Researcher: The target is an XRE family transcriptional regulator from Pseudomonas, possibly just one domain of it, and the binder is a 64-residue minibinder.

Target sequence: MQNTPVLLIQAVDKIRVEAGITHGTEAVIEAIRQEFNLSYEEIAAIGKVSIAGLGRWRKNNYGEHPRFAVLLEWAKAKISGEGDQTPSPAQAVRSISIGEIESHLKTALKKLLGENAVQAVKISELKPSESGELEMILRVV

Starting binder: DSAVARNEDIEVRVEFVGGELTIYIHVKNLPPEPSRFYLRYLLEQATKLVVEAVKKLIEIIRNN

Predicted structure:
């Protein structure tokens, strides 16, 4: 990641999905075009949508969640610095590891509290539930 | 001492007790097979809330 894509981060942060519809699609498309210097044709290819379909997402500022998610996943990968990857079935089942969670929070807390205030962030409990909830307890050393 | 920060999907509580900082994260809307991109999004949101909660906790401690 050469530059921080501030507009894309802001646009993705404002995305809302309700009843299978993604809202805020225009800002994501425009941020990609401006910050990655891509044509609408190139963006449509990335999102696996026709140029007309991309145009509708731009004009209406919404789209069907499963269809827009292709472009949104690409955008999120660029934000995280994971690089430009074409998803495969094996990659699609991949999840965030415990170590990534600990490292991400450690970095954020060091910025807030000072580099010497935080030696580690350790997950002590991780409790998924049948109701689609997750409880996590972490200690800061 | 403790502090809380939350949004629609995530509630974070932080405690500073006995010189130890403990973080409690509760995710409310986790689909059964979330994508890696959705999980990354949740991590980013949880991190923002943790920072917010710790800032509140520091303010509470300083005002005692």
């Amino acid at each position: 990641m050469q530059n921080t894509p501030v507009l894309l981060i802001q646009a993705v942060d404002k995305i809302r999905v309700e009843a299978g519809i993604t809202h805020g699609t225009e800002a994501v498309i425009e941020a990609i075009r401006q910050e990655f210097n891509l044509s609408y044709e190139e963006i449509a290819a990335i999102g696996k949508v026709s140029i007309a379909g991309l145009g509708r997402w731009r004009k209406n500022n919404y789209g069907e969640h499963p269809r827009f998610a292709v472009l949104l996943e690409w955008a999120k990968a660029k934000i995280s610095g994971e690089g430009d990857q074409t998803p495969s079935p094996a990659q699609a089942v991949r999840s965030i590891s415990i170590g990534e969670i600990e490292s991400h929070l450690k970095t954020a807390l060091k910025k807030l509290l000072g580099e010497n205030a935080v030696q580690a962030v350790k997950i002590s409990e991780l409790k998924p539930s049948e109701s689609g909830e997750l409880e996590m307890i972490l200690r800061v050393v | 001492d403790s502090a809380v920060a939350r949004n629609e999907d995530i509630e974070v509580r932080v405690e500073f007790v006995g010189g130890e900082l403990t973080i409690y994260i509760h995710v409310k809307n986790l689909p059964p097979e979330p994508s890696r991109f959705y999980l990354r999004y949740l991590l980013e949101q949880a991190t923002k809330l943790v920072v917010e909660a710790v800032k509140k906790l520091i303010e509470i401690i300083r005002n005692n």

Where do they meet?

Modeller: The binder's third strand pairs with the target strand G132 to V141, while its helix lies against target residues including I96, H104, L105 and L112. Every residue I mention above position 64 belongs to the target, and the rest to the binder. All structures and binding effects here are computed, not measured.

Researcher: What does E to H at position 44 do?

Modeller: E44, on the binder's helix, only grazes target H104. Predicted binding is essentially unchanged, so the baseline stays. Histidine makes the same glancing contact, suggesting a peripheral position.

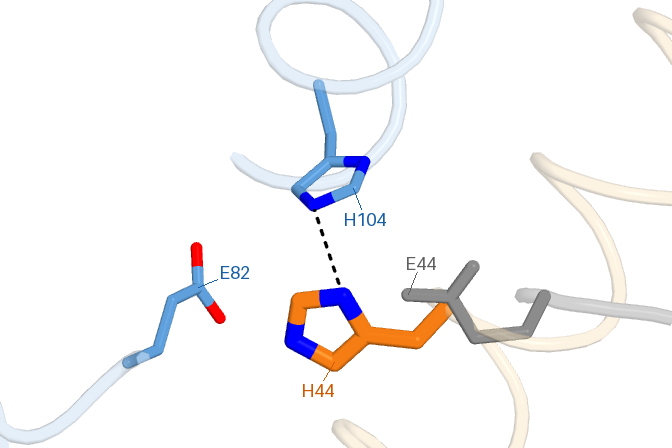
E to H at position 44 near target E82 and H104, with the old side chain gray, the new one orange and target residues blue. Dashes in these pictures mark polar contacts in a single prediction; the text goes by what most predictions agree on, which may be fewer bonds.

Researcher: And L to R at position 21?

Modeller: L21, on the pairing strand, rests against target V140 and forms a backbone hydrogen bond with it. The variant is predicted to bind more tightly and becomes the baseline. Arginine keeps both contacts and adds a hydrogen bond to the backbone of target A117. Its long stem probably does leucine's packing while its polar tip adds an anchor.

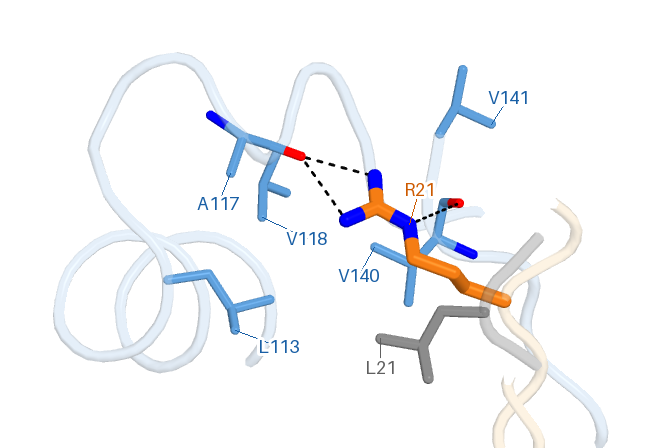
L to R at position 21, with the old binder overlaid on the new pose, near target A117 and V140.

Researcher: Suppose we combine I to V at position 25, F to Y at 37 and L to K at 39?

Modeller: Strand residue I25 pairs with target M136 and touches L138. On the helix, F37 contacts target E73, and L39 contacts A92 and I96. Binding is predicted to stay about level, so none is kept. Valine packs against M136 instead, tyrosine finds no stable partner, and lysine keeps I96 while hydrogen bonding to the S95 backbone. Gains and losses may cancel.

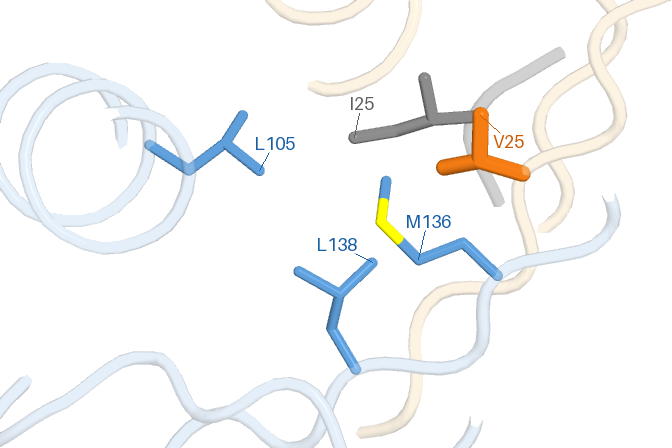
I to V at position 25, with target L105, M136 and L138.

Researcher: What about R back to L at position 21, with F to E at 37?

Modeller: R21 holds target A117 and V140, and F37 lies against E73. This pair is predicted to bind more weakly and is dropped. Leucine loses the A117 hydrogen bond, a plausible cause, while glutamate merely brushes target H65.

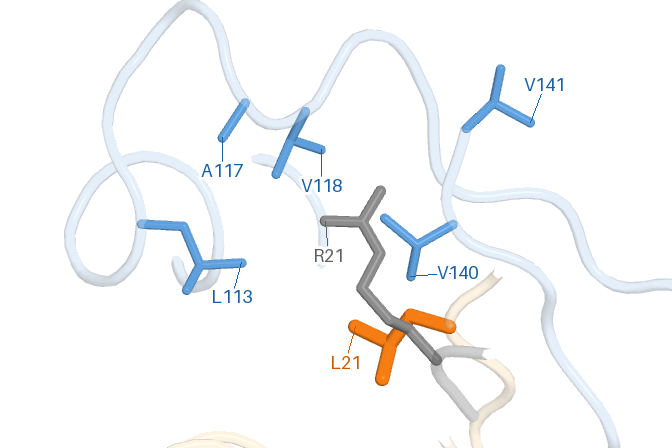
R to L at position 21, with target A117 and V140.

Researcher: And F to E at position 37 alone?

Modeller: Starting again from F37 against target E73, the prediction is for similar binding, and the baseline stands. Glutamate has no lasting contact. That points to the loss of R21 as the previous variant's problem.

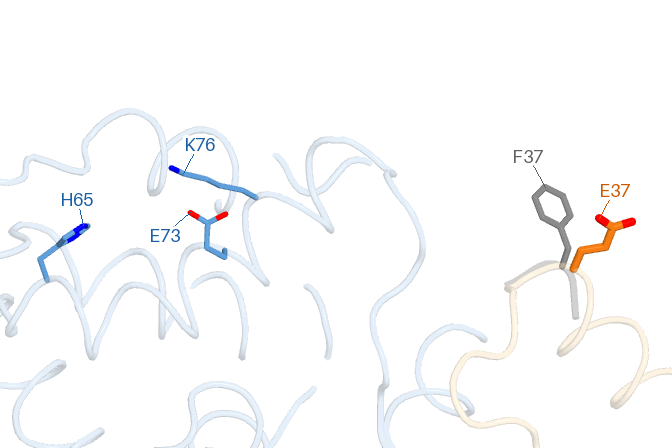
F to E at position 37, with target H65, E73 and K76.

Researcher: How do R to W at position 21 and I to F at 23 fare?

Modeller: R21 bonds to target A117, while I23 pairs with L138 and packs against L138 and V140. The variant is predicted to bind much more weakly and is discarded. Tryptophan reaches target L113 and phenylalanine reaches L109, but the A117 bond disappears. Two bulky rings may also crowd the strand, though their effects cannot be separated.

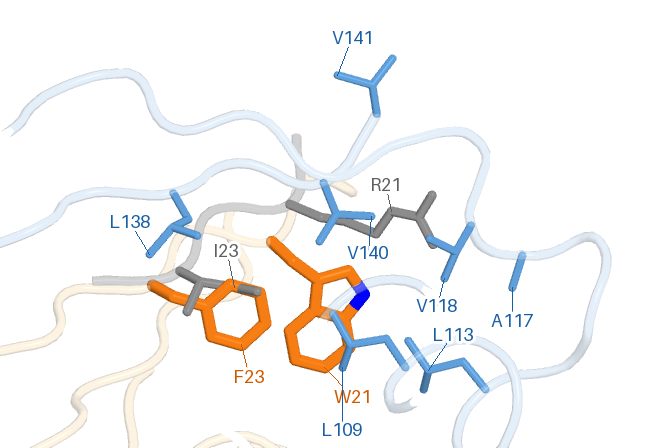
R to W at position 21 and I to F at 23, with target L109, L113, A117, L138 and V140.

Researcher: Take E to Q at position 33, R to S at 36 and L to W at 39.

Modeller: Loop residue E33 touches target T86, R36 skims S95 and I96, and L39 sits on A92 and I96. Predicted binding hardly moves, and the baseline is retained. The binder shifts, with tryptophan against target I96 and L134, while glutamine and serine make no steady contact. The new packing may offset what is lost.

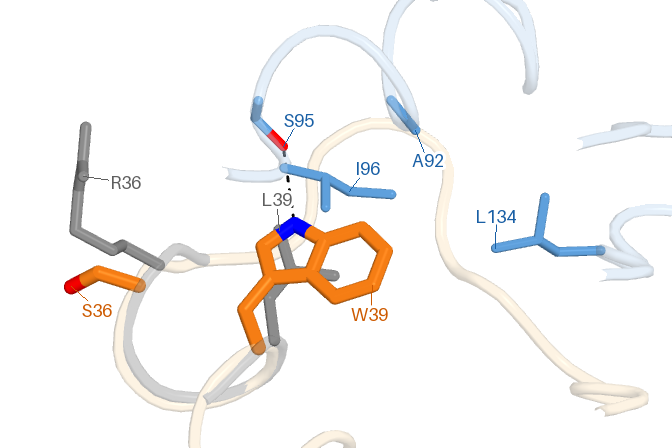
L to W at position 39 and R to S at 36, with the old binder overlaid on the new pose, near target S95, I96 and L134.

Researcher: What does L to W at position 39 do by itself?

Modeller: It replaces the leucine on target A92 and I96. The variant is expected to bind about as tightly as the baseline and is not adopted. Tryptophan packs only against I96, so its extra surface apparently goes unused.

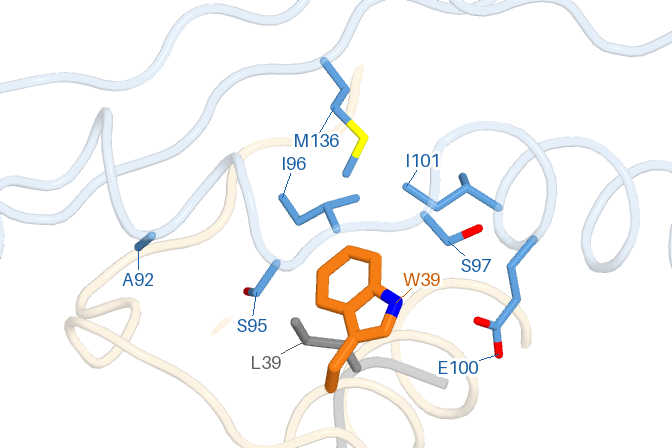
L to W at position 39, with target A92, I96 and I101.

Researcher: And F to E at position 37 together with L to W at 39?

Modeller: F37 touches target E73, and L39 touches A92 and I96. Together the changes are predicted to bind more tightly, giving a new baseline. W39 hydrogen bonds to target S95 and packs against S95, I96 and L134, while E37 just grazes P66. Elsewhere, binder D9 gains a salt bridge with target R67, though R40 loses its bridge to E100. Neither change helps alone, so perhaps replacing F37 lets the tryptophan settle differently.

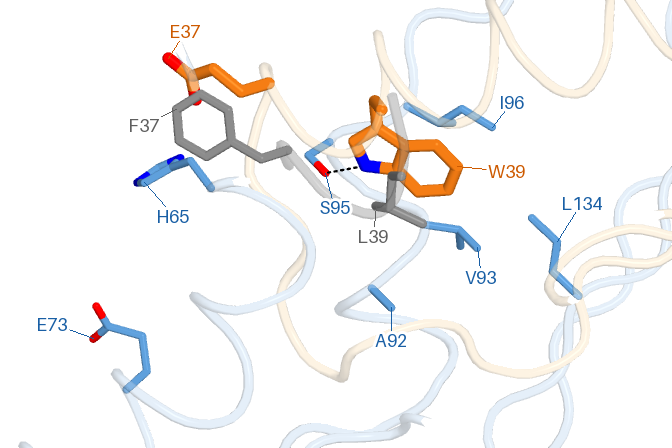
L to W at position 39 and F to E at 37, with target E73, S95, I96 and L134.

Researcher: What happens with L to F at position 30?

Modeller: L30, in the loop after the strand, packs against target A92 and L134 and makes a backbone bond with G132. The variant is predicted to bind more weakly, so leucine stays. Phenylalanine keeps those contacts and adds target E133, but binder D9 loses R67 and P31 loses V70. The local contacts don't explain the decline.

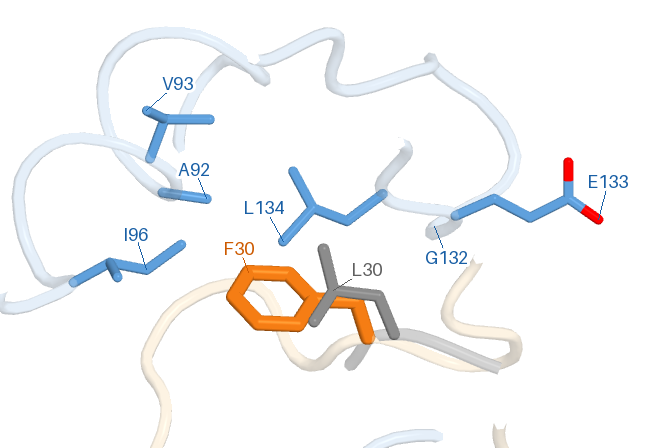
L to F at position 30, with target A92, G132, E133 and L134.

Researcher: Consider D to T at position 9, N to M at 29 and Y to R at 38.

Modeller: D9 bridges to target R67, N29 lightly touches the target around G132, and Y38 rests on P66. Much weaker binding is predicted, and all three are dropped. Threonine and arginine lack stable partners. The binder shifts so that M29 pairs with target L134 and I23 with V140, while R21 loses both A117 and V140. This slip in strand pairing is a likely cause.

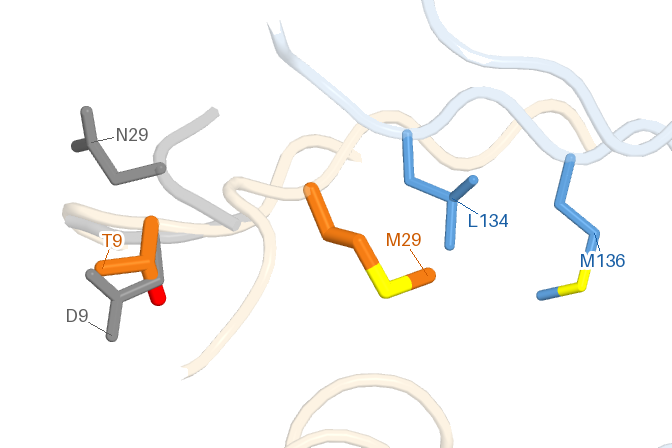
N to M at position 29 and D to T at 9, with the old binder overlaid on the new pose, near target L134 and M136.

Researcher: How about Y to D at position 24 and L to A at 30?

Modeller: Y24 lies on target I137, and L30 on A92 and L134. The design is predicted to bind far more weakly and is set aside. Aspartate puts a negative charge beside target E135, and alanine keeps only the backbone bond to G132. Repulsion and lost packing could both contribute.

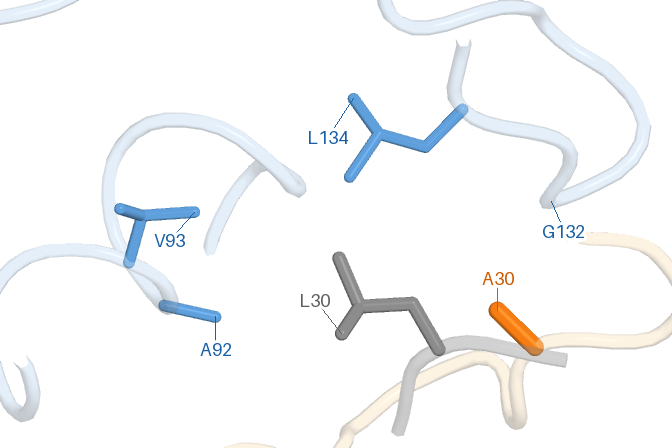
L to A at position 30, with target A92, G132 and L134.

Researcher: And I to K at position 23 with L to F at 30?

Modeller: I23 packs against target L138 and V140, and L30 against A92 and L134. This variant is predicted to bind much more weakly, so the baseline holds. No reliable bound arrangement emerges, leaving no contacts to interpret. Since F30 alone still gives a defined complex, I suspect the lysine's charge among hydrophobic neighbours.

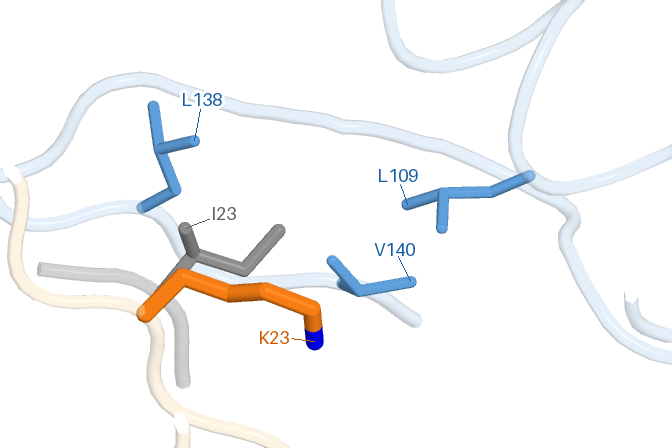
I to K at position 23, with target L109, L138 and V140.

Researcher: What of L to R at position 43 and T to L at 47?

Modeller: Both face the target's helix: L43 touches E100, I101 and H104, while T47 hydrogen bonds to H104 and packs against it and L105. Weaker binding is predicted, and neither is kept. Arginine gains a salt bridge with E100 but loses I101, and leucine cannot make the hydrogen bond. The bridge apparently fails to repay those losses.

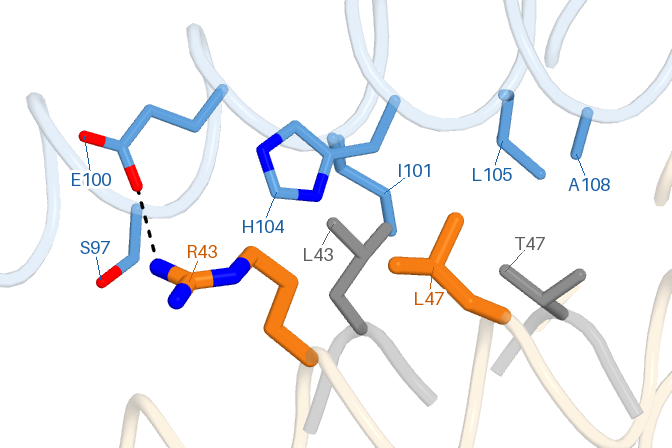
L to R at position 43 and T to L at 47, with target E100, I101, H104 and L105.

Researcher: What about L to F at position 30, R to Y at 40 and I to K at 58?

Modeller: L30 sits on target A92 and L134, while R40 only brushes E100 and I58 brushes L113. The combination is predicted to bind more tightly and becomes the baseline. Y40 packs against target I96 and hydrogen bonds to E100, F30 adds E133, and K58 remains marginal. Binder E33 gains a salt bridge with target R94, and R36 a backbone bond with S95, although the D9 bridge is lost. Tyrosine plausibly suits this partly greasy, partly polar patch, but no variant isolates it. F30, unfavorable alone, seems to depend on its company.

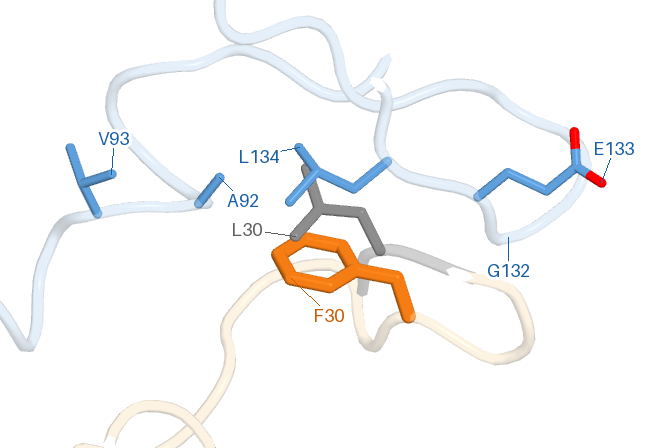
L to F at position 30, with target A92, E133 and L134.

Researcher: And R to I at position 21, R to E at 36 and W to L at 39?

Modeller: R21 bonds to target A117, R36 bonds to S95 and bridges to E100, and W39 bonds to the A92 backbone while touching I96 and I101. The variant is predicted to bind far more weakly and is rejected. Isoleucine retains only V140, leucine only I96, and glutamate has no steady partner. Several polar anchors vanish together, which probably accounts for the drop.

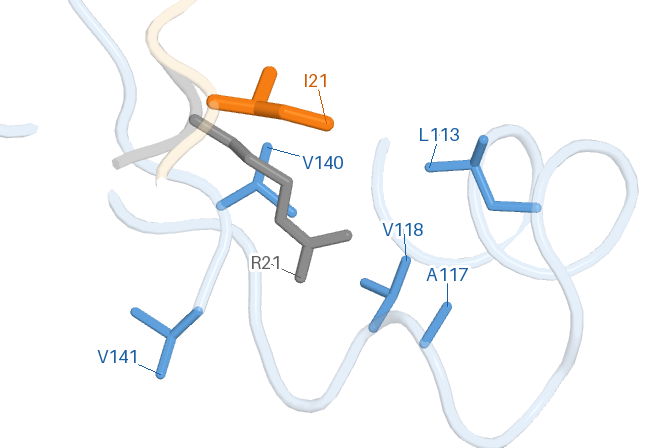
R to I at position 21, with target A117 and V140.

Researcher: Which design comes out best overall?

Modeller: The one carrying R21, F30, E37, W39, Y40 and K58. It is predicted to bind much more tightly than the start, with a confidently modelled interface.

Final binder: DSAVARNEDIEVRVEFVGGERTIYIHVKNFPPEPSREYWYYLLEQATKLVVEAVKKLKEIIRNN

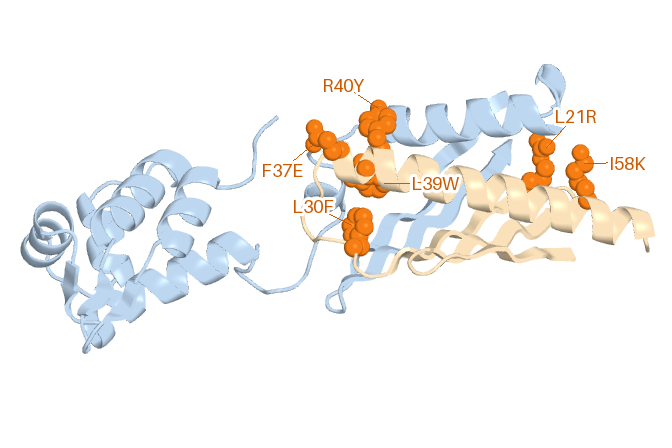
The final complex, with the target pale blue, the binder pale orange and side chains that differ from the start as orange spheres.

Researcher: So what does this target want from a binder?

Modeller: The predictions favor a strand paired along target L134 to V140, with hydrophobic side chains at binder positions 23, 25 and 27, and tyrosine at 24 over target I137. Arginine at 21, reaching the A117 backbone, is the clearest single gain. Position 30 seems to need hydrophobic bulk against target A92 and L134.

Around target S95 to E100, they favor side chains that both pack and hydrogen bond, such as W39 and Y40, supported by R36, though these gains appear only in combinations. Binder L43, V50, V51 and V54 supply nonpolar packing along the target's helix.

Going mostly by combined changes, avoid a charge at 23 or 43, an acid at 24 beside target E135, paired bulky rings at 21 and 23, and changes that shift the strand pairing.